Target, a phage tail protein: MKIKQIYFYDGTPFLVVENKDGELNYPKEQWTDIAPPDGLYAPIHFDGKKWIGTSYEEWLEQQPKFEVEEVPDDKDVLIADLTLQLMETQNTVVNLQNDMANLTLQVLESDINA

Starting binder, a helical minibinder of 76 residues: SNRMRRTVEKAERAGSLSEMADFLIELVEENDDADLLYAALRRIGRAAEHIEHPYRREQSRTLIRQLQRIVDAAAN

The target site includes strands bearing nonpolar Ile3, Pro13, Leu15 and Val17, a loop around Tyr41, and a helix that mixes nonpolar and acidic residues. The starting binder meets the strands mainly through its helices 2 and 4. All structures and binding outcomes here are computed, and none has been checked by experiment. Each candidate mutates the parent sequence, the best binder so far.

## Candidate 1

Problem: Does Ser18Leu + Val28Phe + Arg46Ser weaken or strengthen the association with the target?

Solution: It is predicted to weaken it. The candidate cannot be placed reliably, so its contacts offer no explanation. Phenylalanine may crowd target Ile3, where binder Val28 rests, but no mutation can be singled out.

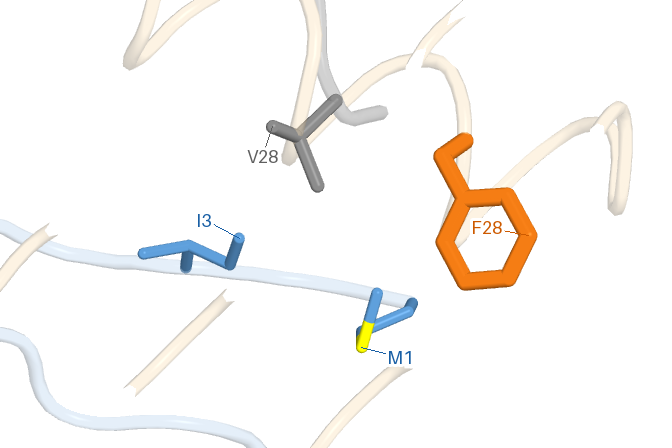
Val28Phe, overlaid on the parent's pose near target Met1 and Ile3, with the old side chain gray, the new orange and target residues blue. Here and below, any dashes link polar atoms that lie close in one sampled model; the text follows the consensus of the predictions, so the two can differ.

## Candidate 2

Problem: What is the verdict on Leu36Lys + His53Asn + Gln68Phe?

Solution: Highly beneficial in the prediction, and this becomes the parent sequence. Binder Gln68 has no lasting partner, whereas Phe68, in a shifted pose, lies against Leu84, Met87 and Glu88 of the target helix. Binder loop residue 53 moves its hydrogen bond from the backbone of target Gly39 to that of Leu40, and position 36 stays unengaged. Burying the ring plausibly helps, though its effect is not isolated.

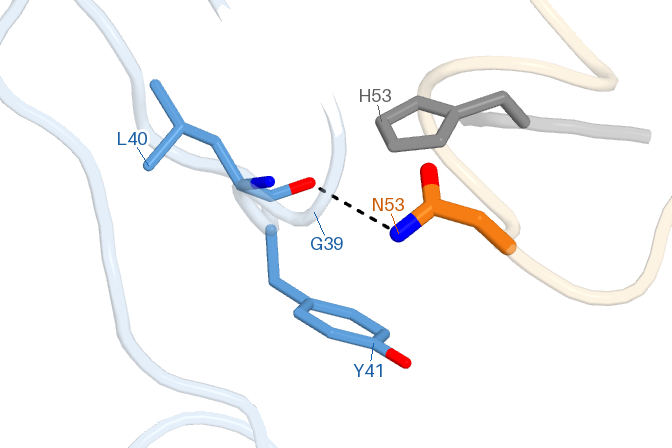
His53Asn beside target Gly39, Leu40 and Tyr41.

## Candidate 3

Problem: Does Leu17Tyr + Arg42Ser + Ile70Val leave binding intact?

Solution: No, it impairs predicted binding. The binder shifts, Ser42 lacks arginine's salt bridges to target Asp81 and Glu88, and the shorter Val70 misses target Ile3 and Leu15. These losses apparently outweigh gains such as a hydrogen bond from binder Tyr17 to target Gln5.

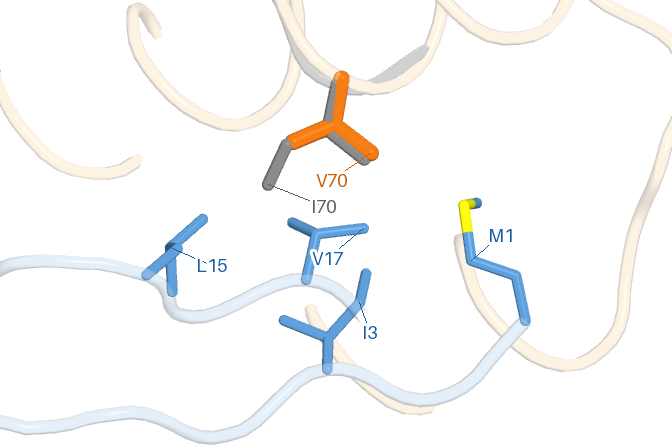
Ile70Val near target Met1, Ile3, Leu15 and Val17, with the parent overlaid on the new pose.

## Candidate 4

Problem: Is Arg42Lys + Gln59Val an upgrade over the parent sequence?

Solution: Yes, it is a predicted upgrade, and both mutations carry forward. Binder Lys42 still touches target Leu84 but forms no salt bridge, while Val59 in helix 4 stays against target Pro13. The smaller valine may let the helix settle better, as binder Tyr55 now reaches target Pro36.

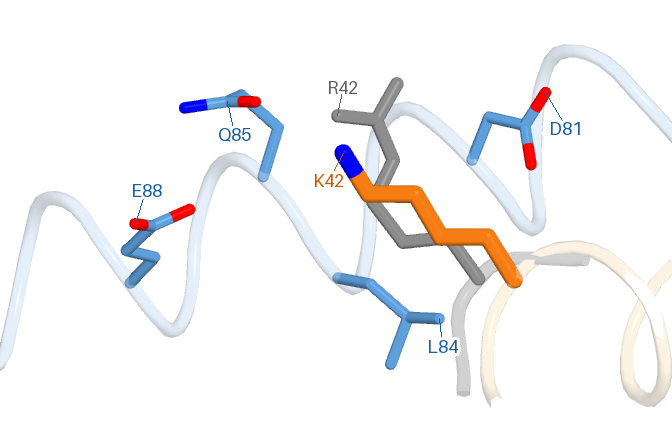
Arg42Lys with target Asp81, Leu84, Gln85 and Glu88.

## Candidate 5

Problem: Does Lys42Arg + Val59Ser + Thr62Ile retain less affinity than the parent sequence?

Solution: No, it is predicted to hold more, and it becomes the parent sequence. Binder Arg42 restores the salt bridge to target Asp81, while Ser59 and Ile62 both stay on target Pro13. Charge pairing, a smaller residue at 59 and more nonpolar surface against the proline could each contribute.

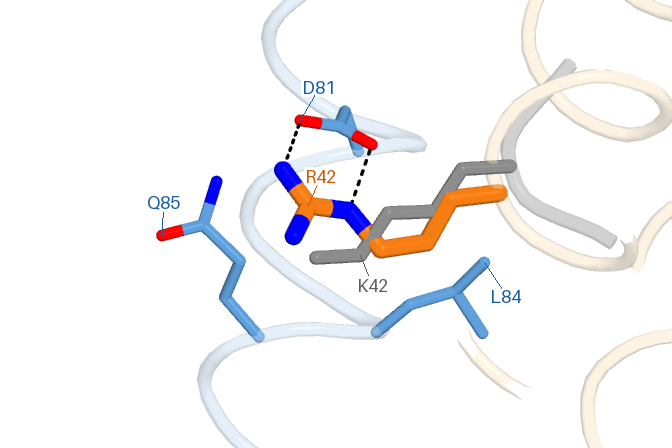
Lys42Arg with target Asp81, Leu84 and Gln85.

## Candidate 6

Problem: Does His50Phe + Phe68Ile + Ile70Tyr weaken or strengthen the association?

Solution: It weakens the modelled association. In an altered pose, binder Ile68 loses the ring's hold on the target helix, Tyr70 misses target Leu15, and Phe50 finds no steady partner. Shape seems to matter here as well as hydrophobicity.

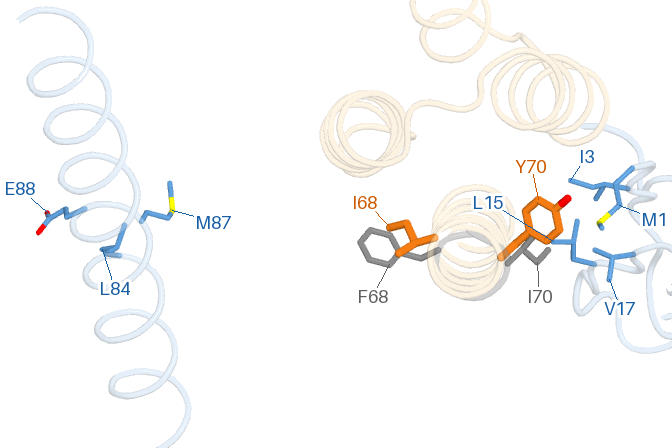
Ile70Tyr and Phe68Ile with target Met1, Ile3, Leu15, Val17, Leu84, Met87 and Glu88.

## Candidate 7

Problem: What is the verdict on Ser59Trp + Asp72Ser?

Solution: Severely detrimental to predicted binding. Binder Trp59 spreads over target Gly11, Thr12 and Pro13, but binder Asn53 and Tyr55 lose their hydrogen bonds to the target backbone. Binder Ser72 also lacks aspartate's hydrogen bond to target Asn91. The bulky indole may make its contacts by displacing its neighbours.

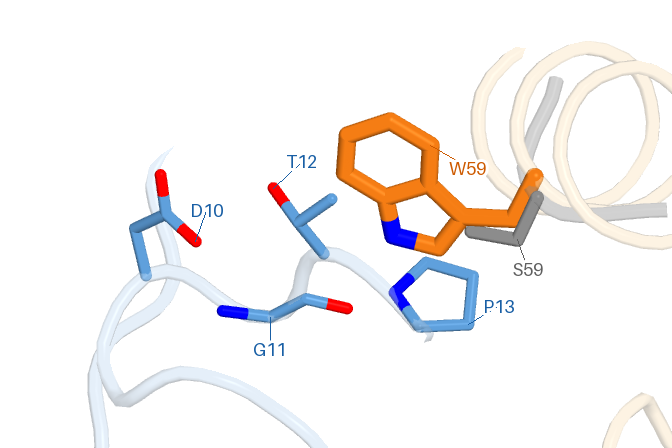
Ser59Trp with target Asp10, Gly11, Thr12 and Pro13.

## Candidate 8

Problem: Does Ser59Gln leave binding intact?

Solution: No, it greatly impairs predicted binding. Glutamine still touches target Pro13, but binder Tyr55 no longer nestles against target Gly11. That modest change hardly explains so large a drop, though this lone mutation suggests that position 59 has little room for a long side chain.

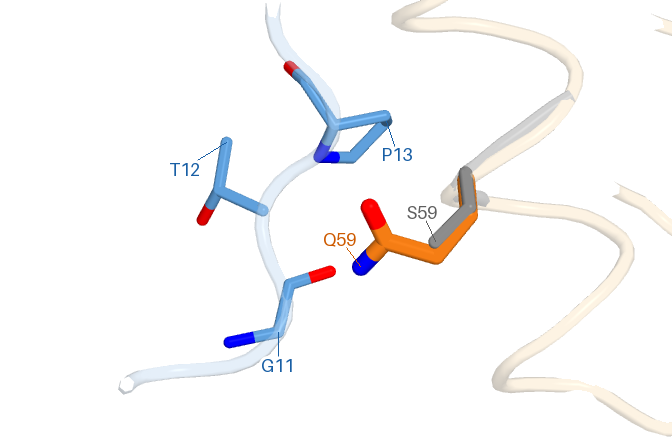
Ser59Gln with target Gly11, Thr12 and Pro13.

## Candidate 9

Problem: Is Tyr38Ile an upgrade over the parent sequence?

Solution: No, it is a sideways move in the prediction and is not kept. Tyr38 in binder helix 3 leans on target Glu88, which isoleucine only grazes. A ring against this acidic side chain apparently adds little, or its loss is offset as binder Asp35 moves away from the same negative charge.

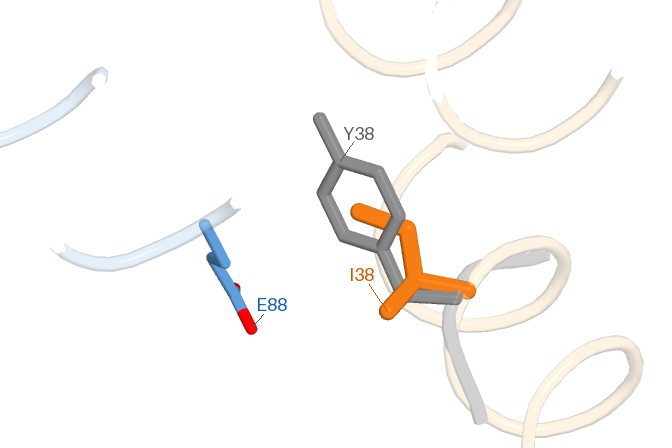
Tyr38Ile beside target Glu88.

## Candidate 10

Problem: Does Arg65Pro retain less affinity than the parent sequence?

Solution: Yes, it is expected to retain less. Binder Arg65 lies along target Thr83 and Met87, and proline keeps neither contact. The salt bridge from binder Arg42 to target Asp81 also disappears. Proline lacks a backbone amide hydrogen and may distort helix 4.

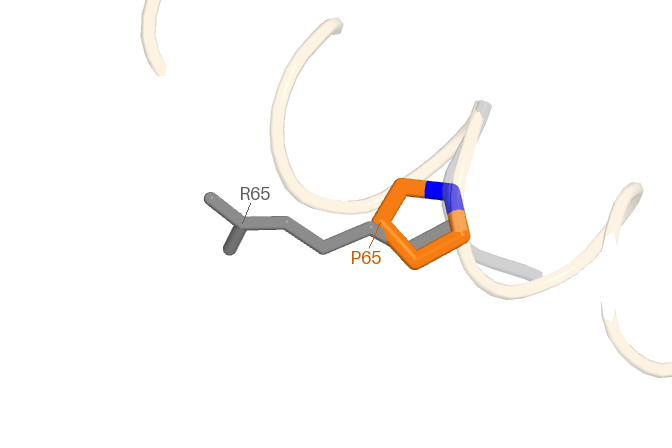
Arg65Pro, with the parent overlaid on the new pose and no target residue near enough to draw.

## Candidate 11

Problem: Does Tyr38Arg + His50Leu + Ile70Leu weaken or strengthen the association?

Solution: It weakens the computed association. Binder Arg38 and Leu50 find no stable partners, and the pose changes, parting binder Arg42 from target Asp81 and Leu84. Binder Leu70 misses target Leu15 despite matching isoleucine in size, so branching may matter.

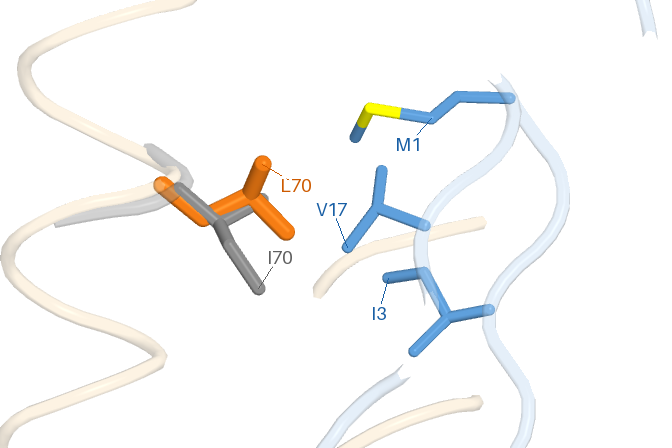
Ile70Leu near target Met1, Ile3 and Val17, with the parent overlaid on the new pose.

## Candidate 12

Problem: What is the verdict on Leu17Ile + Ile62Leu + Phe68Leu?

Solution: Detrimental, by prediction. Binder positions 17 and 62 keep their neighbours, but the binder moves, and Leu68 leaves target Leu84, Met87 and Glu88 to merely brush Ala80. Losing the broad aromatic face is the likeliest cause.

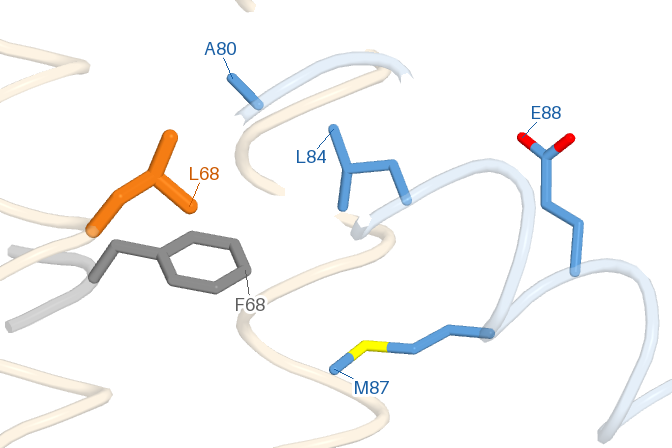
Phe68Leu with target Ala80, Leu84, Met87 and Glu88.

## Candidate 13

Problem: Does Leu67Ala leave binding intact?

Solution: Yes, and it improves predicted binding, so Ala67 joins the parent sequence. This helix 4 position gives up most of its contact with target Leu15, but in binder helix 2, Leu17 now meets target Tyr7 and Ser18 hydrogen-bonds to target Gln5. Trimming one side chain may let a neighbouring helix sit closer.

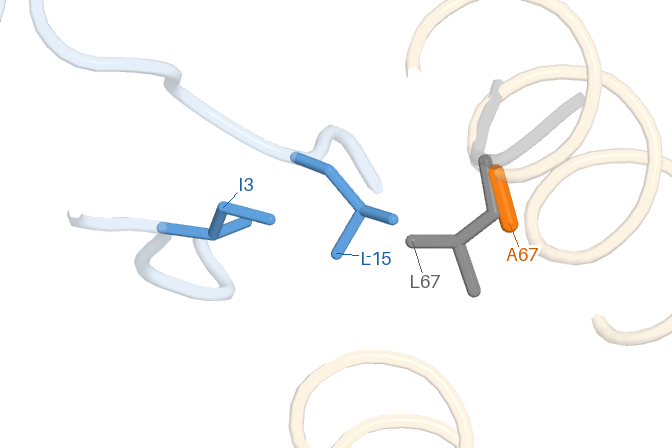
Leu67Ala with target Ile3 and Leu15.

## Candidate 14

Problem: Is Gly15Glu + Ser16Asn + Ser18Asp an upgrade over the parent sequence?

Solution: No, it is predicted to be a sideways move, and the parent sequence stays. Binder loop positions 15 and 16 still only skim target Asp38. Binder residues 18 and 22 lose their hydrogen bonds to target Gln5, but Asp18 bonds to target Tyr7, which may compensate.

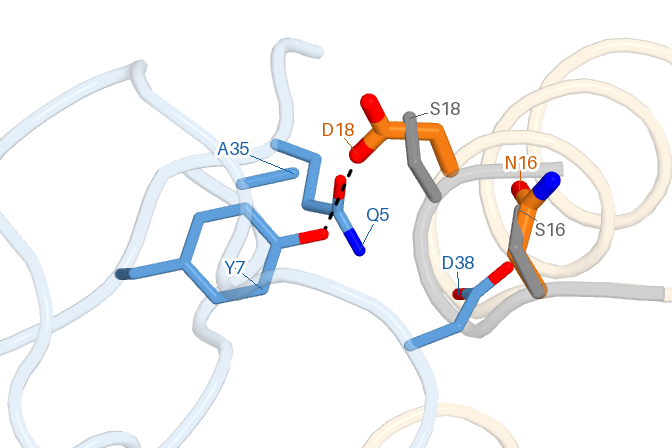
Ser18Asp and Ser16Asn with target Gln5, Tyr7, Ala35 and Asp38.

## Candidate 15

Problem: Does Asn53His + Ser59Gln + Phe68Gln retain less affinity than the parent sequence?

Solution: Yes, far less in the prediction. Binder His53 adds contacts with target Gly39 and Tyr41, but in the changed pose Gln68 leaves the target helix and Arg42 loses its salt bridge. Ser59Gln is very damaging alone in Candidate 8, so the share of the other mutations is uncertain.

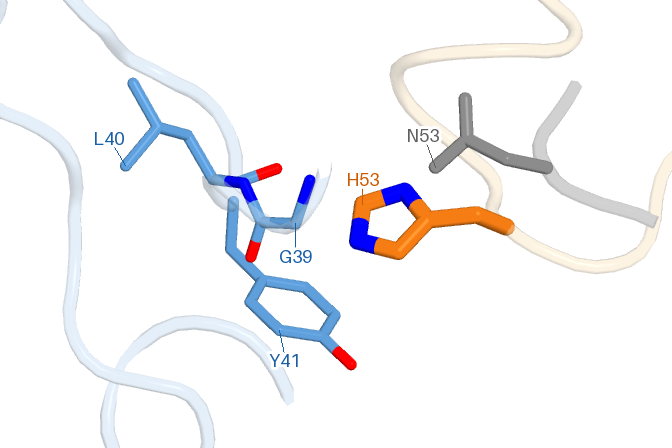
Asn53His beside target Gly39, Leu40 and Tyr41.

## Candidate 16

Problem: Does Ser18Trp weaken or strengthen the association?

Solution: It is predicted to weaken it. Binder Trp18 rests on target Tyr7 and Pro13 and hydrogen-bonds through its backbone, but the bonds from the binder's Ser18 hydroxyl and Asp22 to target Gln5 vanish. The extra bulk seems not to repay the disturbed polar contacts.

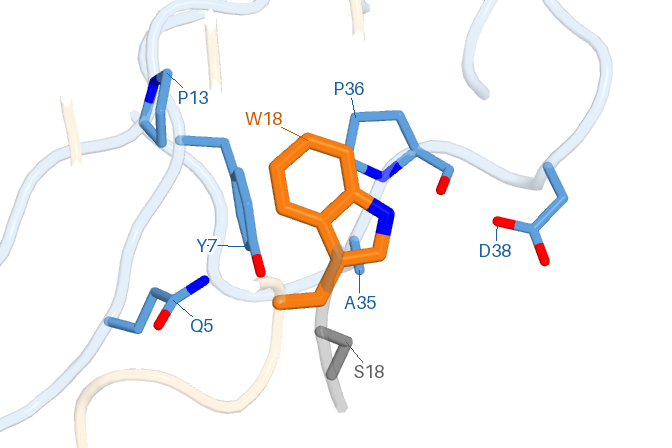
Ser18Trp with target Gln5, Tyr7, Pro13, Ala35, Pro36 and Asp38.

## Candidate 17

Problem: What is the verdict on Glu49Arg + Arg57Ala + Asp72Thr?

Solution: Neutral for predicted binding, and it is not kept. The binder relocates: position 49 leaves target Val77 and Ala80 for Asp111 through Ala114, and position 72 swaps target Asn91 for Ala101. Binder Ala57 lacks arginine's hydrogen bond to the backbone of target Glu70. New contacts may balance the lost ones, but so different a pose says little about each mutation.

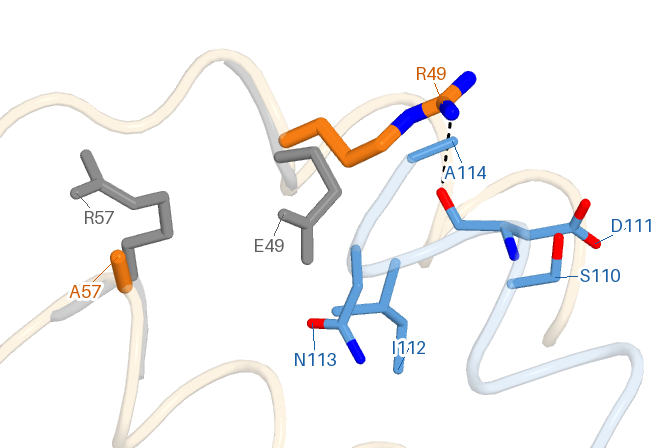
Glu49Arg and Arg57Ala with target Ser110 through Ala114, the parent overlaid on the new pose.

## Candidate 18

Problem: Does Gln66Val leave binding intact?

Solution: Yes, predicted binding is essentially untouched, and the parent sequence stays. Binder Val66 cannot make glutamine's hydrogen bonds to the backbone of target Pro13 and Leu15, yet it still covers target Phe14 and Leu15. Nonpolar packing appears sufficient here.

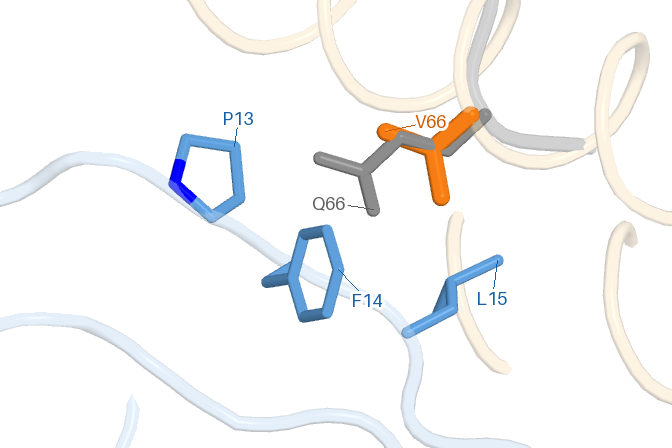
Gln66Val with target Pro13, Phe14 and Leu15.

## What this target wants

The best design is Candidate 13, which carries Leu36Lys + His53Asn + Gln59Ser + Thr62Ile + Leu67Ala + Gln68Phe. Its interface is confidently modelled and predicted to be far better than the starting one.

Final binder: SNRMRRTVEKAERAGSLSEMADFLIELVEENDDADKLYAALRRIGRAAEHIENPYRRESSRILIRQAFRIVDAAAN

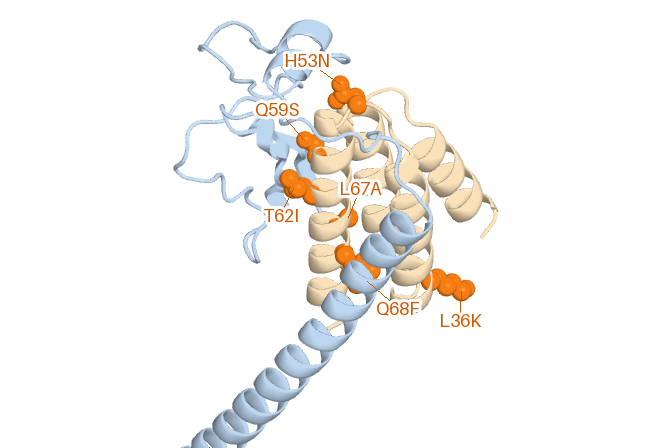
The final complex, with the target pale blue, the binder pale orange and side chains that differ from the start as orange spheres.

The predictions favor a binder that spans the target's strands and its helix. Against the helix, they favor aromatic Phe68 on target Leu84 and Glu88, with binder Arg42 and Arg46 pairing with target Asp81, although lysine at 42 also appears in an improved candidate. Against the strands, they favor Ile62 on target Pro13 and Ile70 reaching target Leu15. These preferences are inferred from contacts and combined mutations.

Single mutations give firmer evidence for small side chains in the binder: serine over glutamine at 59, alanine over leucine at 67, and serine over tryptophan at 18. Binder Asn53 and Tyr55 supply hydrogen bonds to the target backbone, while position 38 tolerates isoleucine and 66 tolerates valine. The predictions disfavor long or bulky residues at 59, tryptophan at 18, proline at 65, and combinations that replace Phe68 or Ile70, even with other hydrophobic residues.